The nanobody covers a largely helical surface of a DUF4404 family protein from an Anaerolineales bacterium, where leucines lie among histidines and charged or polar side chains. Structures and outcomes here are all computed: each effect is judged from a predicted interface, and nothing is measured at the bench.

Target sequence, possibly a single domain of the protein: MDNKENQTQVHTLLRQLHHELRHVDQISDRDRELLNHLSQHLEAALAQAGQPDEPLSSRLEAAVAELTTTHATIVSLLNQISAALSNMGI

Starting nanobody: QVQLQESGGGLVQPGGSLRLSCAASGRTSSGDAMSWFRQAPGKEREFVAVAGGSGSGTFYADSVQGRFTVSRDDAKNTVYLQMNSLKPEDTAVYYCAINLGIFIRDEADYWGQGTQVTVSS

Predicted structure:
Amino acid sequence: MDNKENQTQVHTLLRQLHHELRHVDQISDRDRELLNHLSQHLEAALAQAGQPDEPLSSRLEAAVAELTTTHATIVSLLNQISAALSNMGI
Amino acid sequence: QVQLQESGGGLVQPGGSLRLSCAASGRTSSGDAMSWFRQAPGKEREFVAVAGGSGSGTFYADSVQGRFTVSRDDAKNTVYLQMNSLKPEDTAVYYCAINLGIFIRDEADYWGQGTQVTVSS
């Protein structure tokens, strides 16, 4: 699959995650910081030509394991983003 | 609930500098990403820069990297955009934005009214 097509899918999933986070009750400050940090890294990596040494999908999986949220839709979207990143080899 | 007021736009010659400011009021948090976008006539709004919340750092569009600097003063709920080495291609309405969820490049929860920046001989 073309990396530009996968990149568009990741941006679409991030937009969906953003909308879901607006509709849930409060998430913890720690979870917000993890998600914002991750989103910013994803956006930076997707915009740059280079690839990080550690796969972004691995970073996302580690962040998901640290989250305290139990919102199933949020976790599902994060897993879908991880899968899309893995398909891109990043 | 969140109001954003931009200032600092104007007319400047190529190679010049401007500093934009955006004051946020209402229900904001130091964890919220504060960002700048711009829209030239006839074009879609595009991302310029983000000052991420809670130590998440800064990130810039390739077209402005090295020329623009975003910063924030959390005590004043204000984000700044220092624009140096301005080019005619930088001419646009510049918008301040805040994301309450996560930062994403092409959408925000609240937008300011915009401030015009014109770079022309």

Numbering runs sequentially along each chain and follows no antibody scheme. Mutations are always in the nanobody, and each mutant is compared with the parent sequence, the best design up to that point. At the outset, CDR3 supplies most of the contact, reaching the target's leucines around Leu21 as well as its Arg15, His18, Arg22 and Glu43.

Asp106Val replaces a CDR3 aspartate that forms a salt bridge with the target's Arg15. The calculation disfavors it, and no reliable pose emerges. A purely nonpolar side chain may be a poor neighbor for the charged arginine.

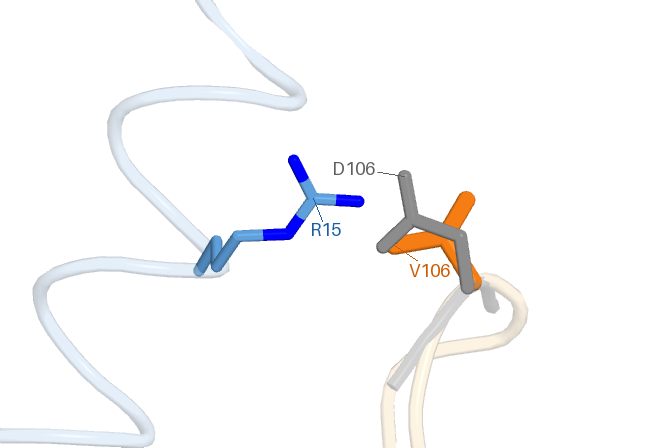
Asp106Val beside target Arg15, with the old side chain in gray, the new one in orange and the target in blue. Throughout, dashed lines are the polar contacts of just the one model drawn; only those that persist from model to model count as bonds in the text.

Asn99Phe + Ile102Val alters two CDR3 residues. Asn99 rests against target His18, while Ile102 nestles among Leu17, His18, Leu21, Leu35 and Ser39 and hydrogen-bonds to His18 through its backbone. The modelled interface deteriorates and the placement becomes uncertain. Valine may underfill the hydrophobic patch, or phenylalanine may crowd the loop.

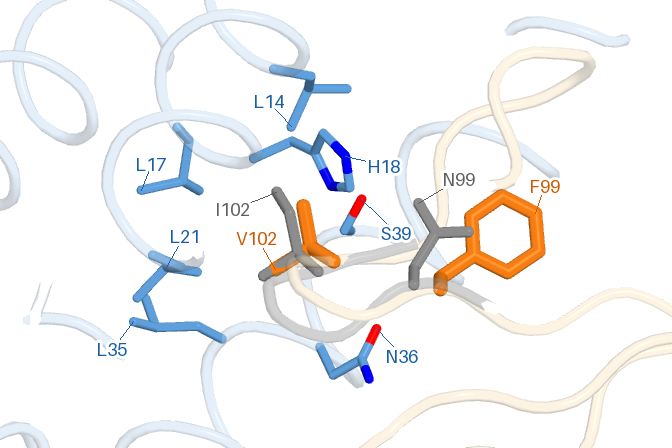
Asn99Phe + Ile102Val with target Leu17, His18, Leu21, Leu35 and Ser39.

In Leu100Tyr + Asp109Glu, also in CDR3, the original leucine only grazes target Arg32. The aspartate hydrogen-bonds to target His18 and lies against Arg22 in a salt bridge. The pair is predicted to destabilize the complex, leaving no trustworthy pose. Both side chains grow, and either could be responsible.

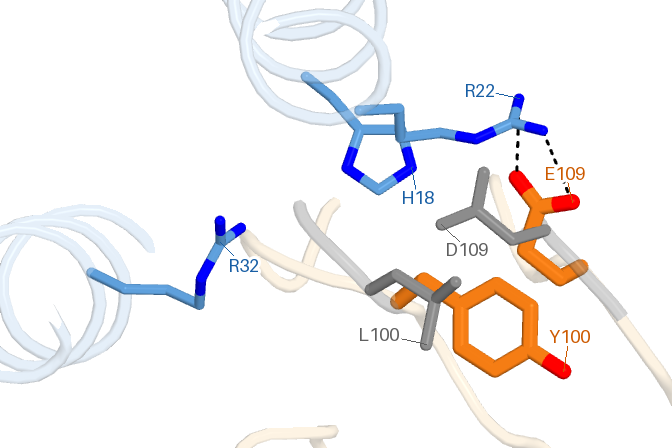
Leu100Tyr + Asp109Glu near target His18, Arg22 and Arg32.

Leu100Ile + Glu107Leu changes the same leucine along with a CDR3 glutamate that pairs with target Arg15 and hydrogen-bonds to His19. The calculation is essentially indifferent, so the parent sequence stays. Leu107 leans on target His18, the Ile100 backbone bonds to Arg32, and Ser56 in CDR2 meets His37. These contacts may offset the lost salt bridge.

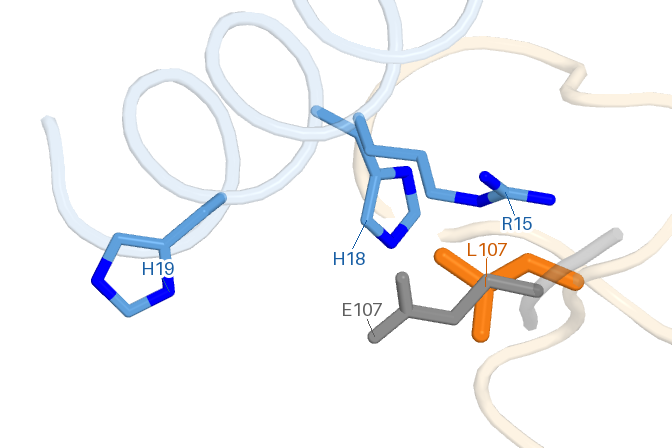
Glu107Leu with target Arg15, His18 and His19.

Ile102Ser + Ile104Leu changes the isoleucine in the target's leucine patch and another CDR3 isoleucine that sits against target Leu14, Arg15 and His18. This mutant is expected to hurt binding, and its docking is unresolved. A small polar serine would plausibly leave the leucines uncovered, though the altered branching at 104 could also contribute.

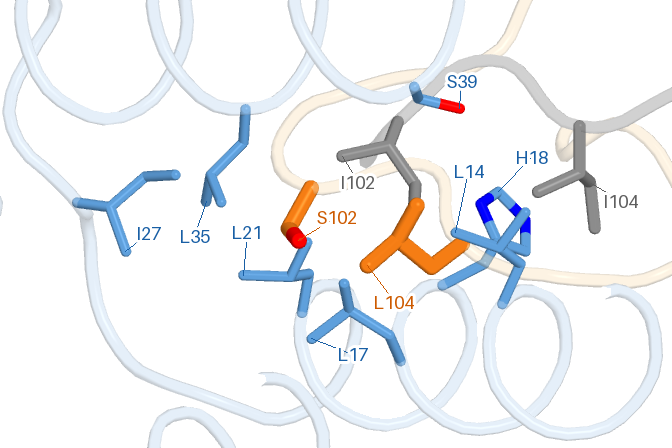
Ile102Ser + Ile104Leu overlaid on the parent pose, among target Leu14, Leu17, His18, Leu21 and Leu35.

Leu100Ile + Glu107Arg revisits the leucine near target Arg32 and the glutamate that engages Arg15 and His19. It is disfavored by the calculation, with no dependable pose. It differs from the neutral Leu100Ile + Glu107Leu only at 107, which implicates the arginine, probably through repulsion from target Arg15.

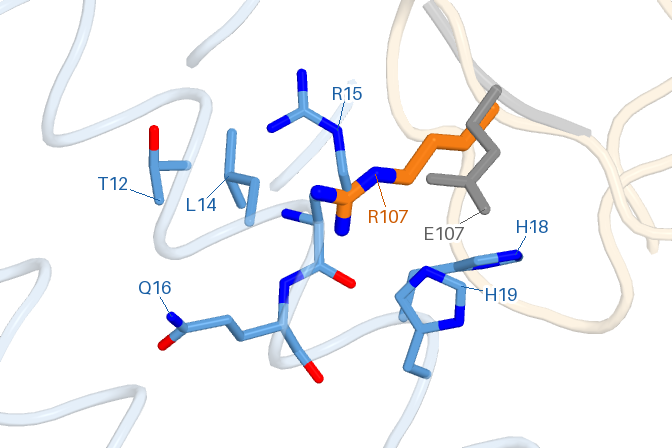
Glu107Arg overlaid on the parent pose, near target Arg15, His18 and His19.

Ser54Arg enlarges a CDR2 residue that just brushes target Glu33. The modelled interface is about as good as before, and the mutation is not kept. Despite their opposite charges, Arg54 and Glu33 hardly meet. Nearby Ser56 gains hydrogen bonds to target Glu33 and His37, with no evident net benefit.

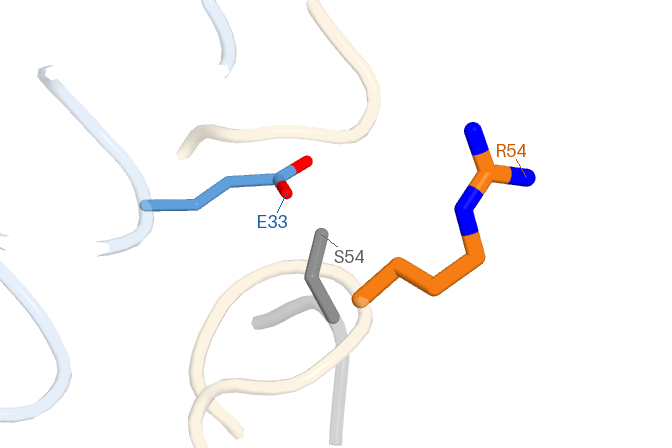
Ser54Arg next to target Glu33.

Asp109Glu, now alone, lengthens the acid that holds target His18 and Arg22. It is predicted to destabilize the complex, which no longer settles into a credible arrangement. Since the charge is unchanged, geometry is the likely issue: an extra methylene may carry the carboxylate past its partners. This mutation could suffice to explain the earlier result with Leu100Tyr.

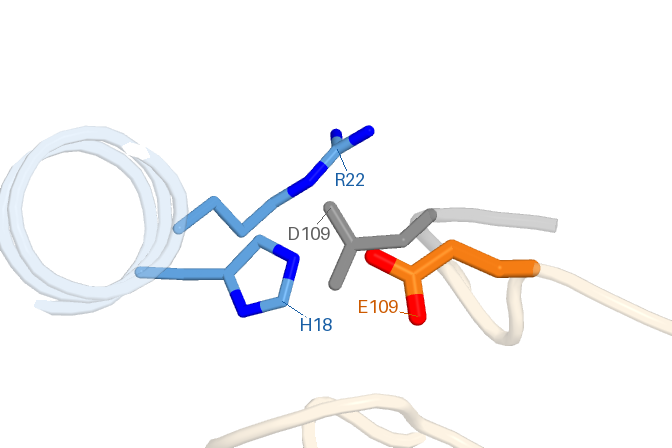
Asp109Glu with target His18 and Arg22.

Gly101Phe + Ile102Leu changes a CDR3 glycine that skims target His18, Leu21, Arg32 and Asn36, plus the isoleucine in the leucine patch. The modelled interface improves, and this mutant becomes the parent sequence. Phe101 lies against target Leu21, Ile27 and Arg32, while Leu102 keeps the isoleucine's packing partners and adds Leu14. The nanobody's Ala33, Gly53 and Ser56 now engage target Gln40, although Asn99 stops packing on His18 and Asp109 on Arg22. Greater burial of nonpolar surface is a plausible cause, but neither mutation can be credited separately.

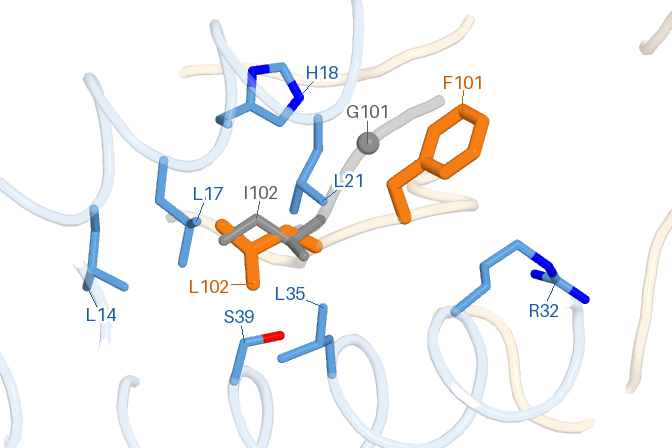
Gly101Phe + Ile102Leu among target Leu14, Leu17, His18, Leu21, Arg32 and Leu35.

Asp32Gln + Gly52Gln replaces a CDR1 aspartate that is salt-bridged to target Arg32 and a CDR2 glycine in faint contact with target Gln40. The calculation disfavors the pair and cannot place the nanobody with confidence. The lost charge or the new polar side chain at 52 may be at fault.

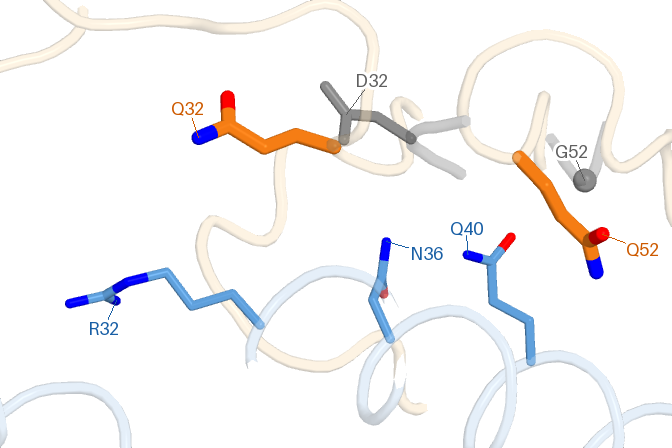
Asp32Gln + Gly52Gln near target Arg32, Asn36 and Gln40.

With Ser56Arg + Asn99Asp, the residues replaced are a CDR2 serine that touches and hydrogen-bonds to target Gln40 and an asparagine whose backbone bonds to target Asn36. The modelled interface deteriorates sharply, and the pose is indeterminate. Arginine may be too large for the serine's place, or a charge at 99 may unsettle CDR3.

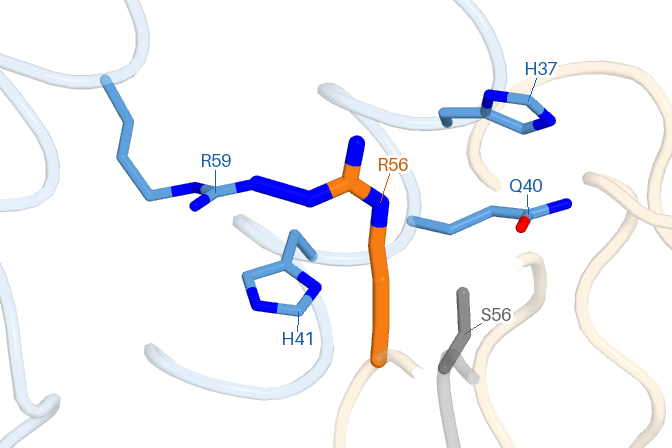
Ser56Arg with target His37, Gln40, His41 and Arg59.

Ile104Lys swaps out the side chain lying against target Leu14, Arg15 and His18. It is expected to hurt binding severely, and no convincing pose remains. Lysine probably gives up snug hydrophobic packing while bringing a positive charge close to Arg15.

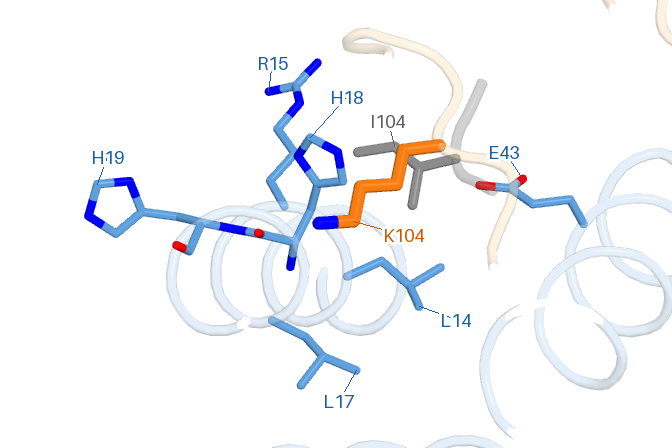
Ile104Lys overlaid on the parent pose, beside target Leu14, Arg15 and His18.

Leu100Asn + Leu102Asp changes one leucine whose backbone bonds to target Arg32 and another that fills the target's leucine patch. The calculation strongly disfavors this mutant and finds no firm placement. Burying a carboxylate among leucines is likely costly, although the asparagine's share is unknown.

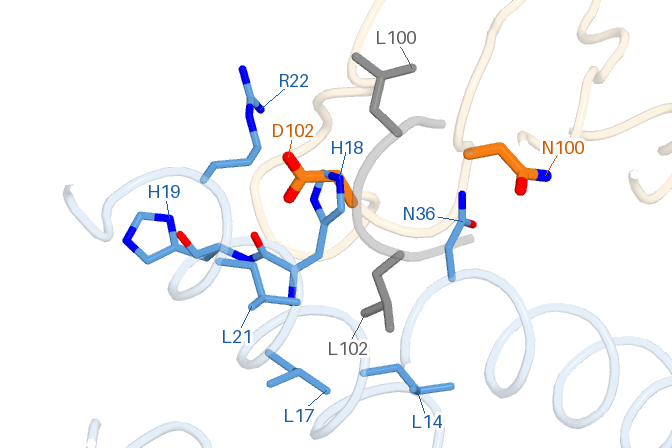
Leu100Asn + Leu102Asp overlaid on the parent pose, with target Leu14, Leu17, His18, Leu21 and Arg22.

Leu100Ile, by itself this time, changes the branching of the residue whose backbone bonds to target Arg32. It is predicted to stabilize the complex and joins the parent sequence. The same backbone bond persists, so the contacts do not explain the gain. A beta-branched side chain might help hold the loop's shape.

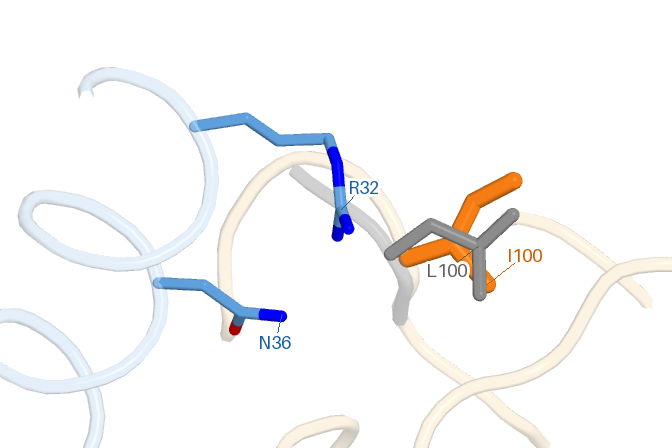
Leu100Ile near target Arg32 and Asn36.

Ile100Glu + Phe101Gly replaces that isoleucine, still bonded to target Arg32, and the phenylalanine, which now rests on target Leu21 and Arg22. A large destabilization is predicted, with no well-defined pose. Glycine uncovers Leu21 and probably loosens the loop, but the starting design also has glycine here, so the glutamate may matter too.

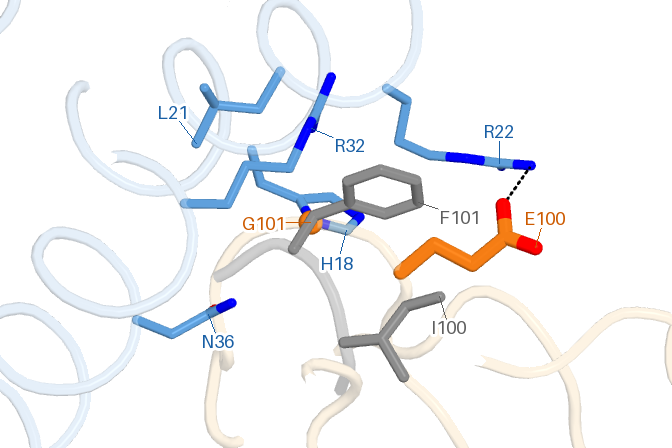
Ile100Glu + Phe101Gly with target His18, Leu21, Arg22, Arg32 and Asn36.

Leu102Ile + Asp106Thr restores the original residue in the leucine patch, where Leu102 reaches as far as target Leu14, and removes the aspartate's salt bridge to target Arg15. The calculation favors the combination, and both mutations carry forward. Ile102 keeps the patch except for Leu14, and Thr106 scarcely meets Arg15. The nanobody's Arg105 gains a salt bridge to target Glu43 and contact with Ala47, while Glu107 loses a hydrogen bond to His18. The gain may come from this resettling of the loop. The salt bridge at 106 is dispensable in this background, and threonine's hydroxyl may suit the site better than valine's methyl.

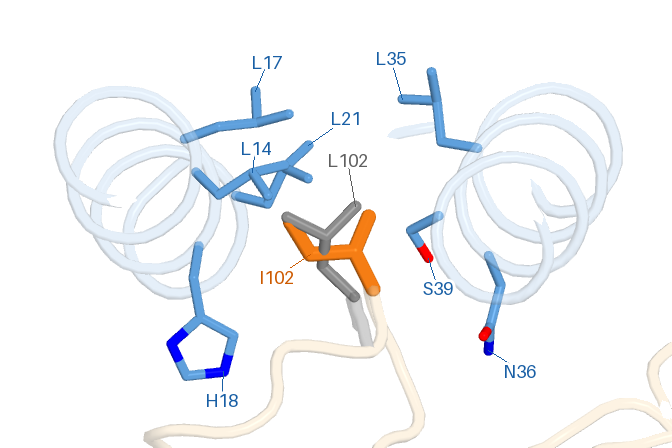
Leu102Ile with target Leu14, Leu17, His18, Leu21, Leu35 and Ser39.

Gly52Leu + Phe101Asn changes the CDR2 glycine at the fringe of target Gln40 and the phenylalanine, here against target Leu21, Arg22 and Arg32. The pair is expected to help binding and is adopted as the parent sequence. The pose shifts, with Leu52 settling on target Asn36. Asn101 stays against Leu21 and hydrogen-bonds to that residue's backbone, to Arg32 and, through its own backbone, to Asn36. The nanobody's Ser56 gains contact with target Glu33 and His37, and Phe59 with His37. In CDR1, Gly31 lets go of target Gln40, and Asp32 of target Arg32 and Asn36. New hydrogen bonds and closer CDR2 packing seem to outweigh these losses, though the two mutations are not separated.

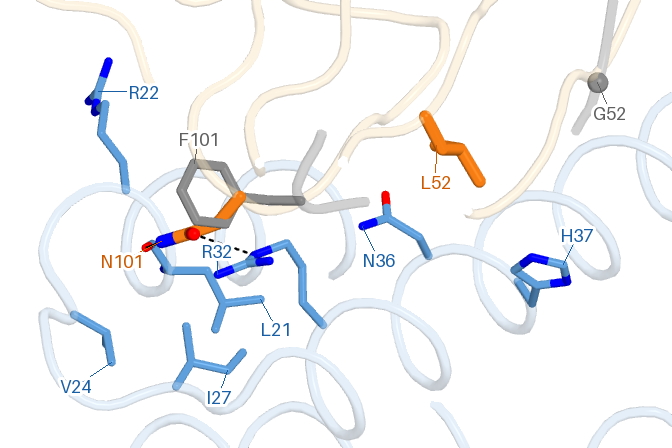
Gly52Leu + Phe101Asn with target Leu21, Arg22, Arg32, Asn36 and His37.

This mutant is the best overall. Its modelled interface is confidently placed and far better than that of the starting design, from which it differs by Gly52Leu + Leu100Ile + Gly101Asn + Asp106Thr.

Final nanobody: QVQLQESGGGLVQPGGSLRLSCAASGRTSSGDAMSWFRQAPGKEREFVAVALGSGSGTFYADSVQGRFTVSRDDAKNTVYLQMNSLKPEDTAVYYCAININIFIRTEADYWGQGTQVTVSS

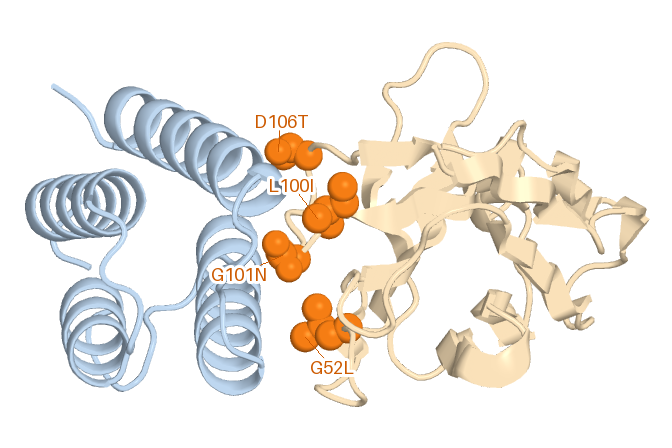
The whole final complex, with the target in pale blue, the nanobody in pale orange and the side chains that differ from the start as orange spheres.

Against this target, the predictions favor a CDR3 with a hydrophobic core. Isoleucine or leucine at 102 covers target Leu17, His18, Leu21 and Leu35, and isoleucine at 104 covers Leu14, Arg15 and His18. Isoleucine is preferred at 100, where it ends up against target Arg22. Position 101 appears best with a side chain that reaches target Leu21 and Arg32, whether by phenylalanine's packing or asparagine's hydrogen bonds.

Around that core, the predictions favor the short acid Asp109 for target His18 and Arg22, while 106 accepts aspartate or threonine and 107 glutamate or leucine. Phe103 and Arg105, never varied, tie the loop to the target helix from Asn36 to Ala44, largely through backbone hydrogen bonds. Leu52, Ser56 and Phe59 in CDR2 lie along that same helix. The clearest things to avoid are positive charge at 104 or 107 near target Arg15, a longer acid at 109 and valine at 106. On evidence from double mutants only, small or polar residues at 102 and polar ones at 100 also look unfavorable.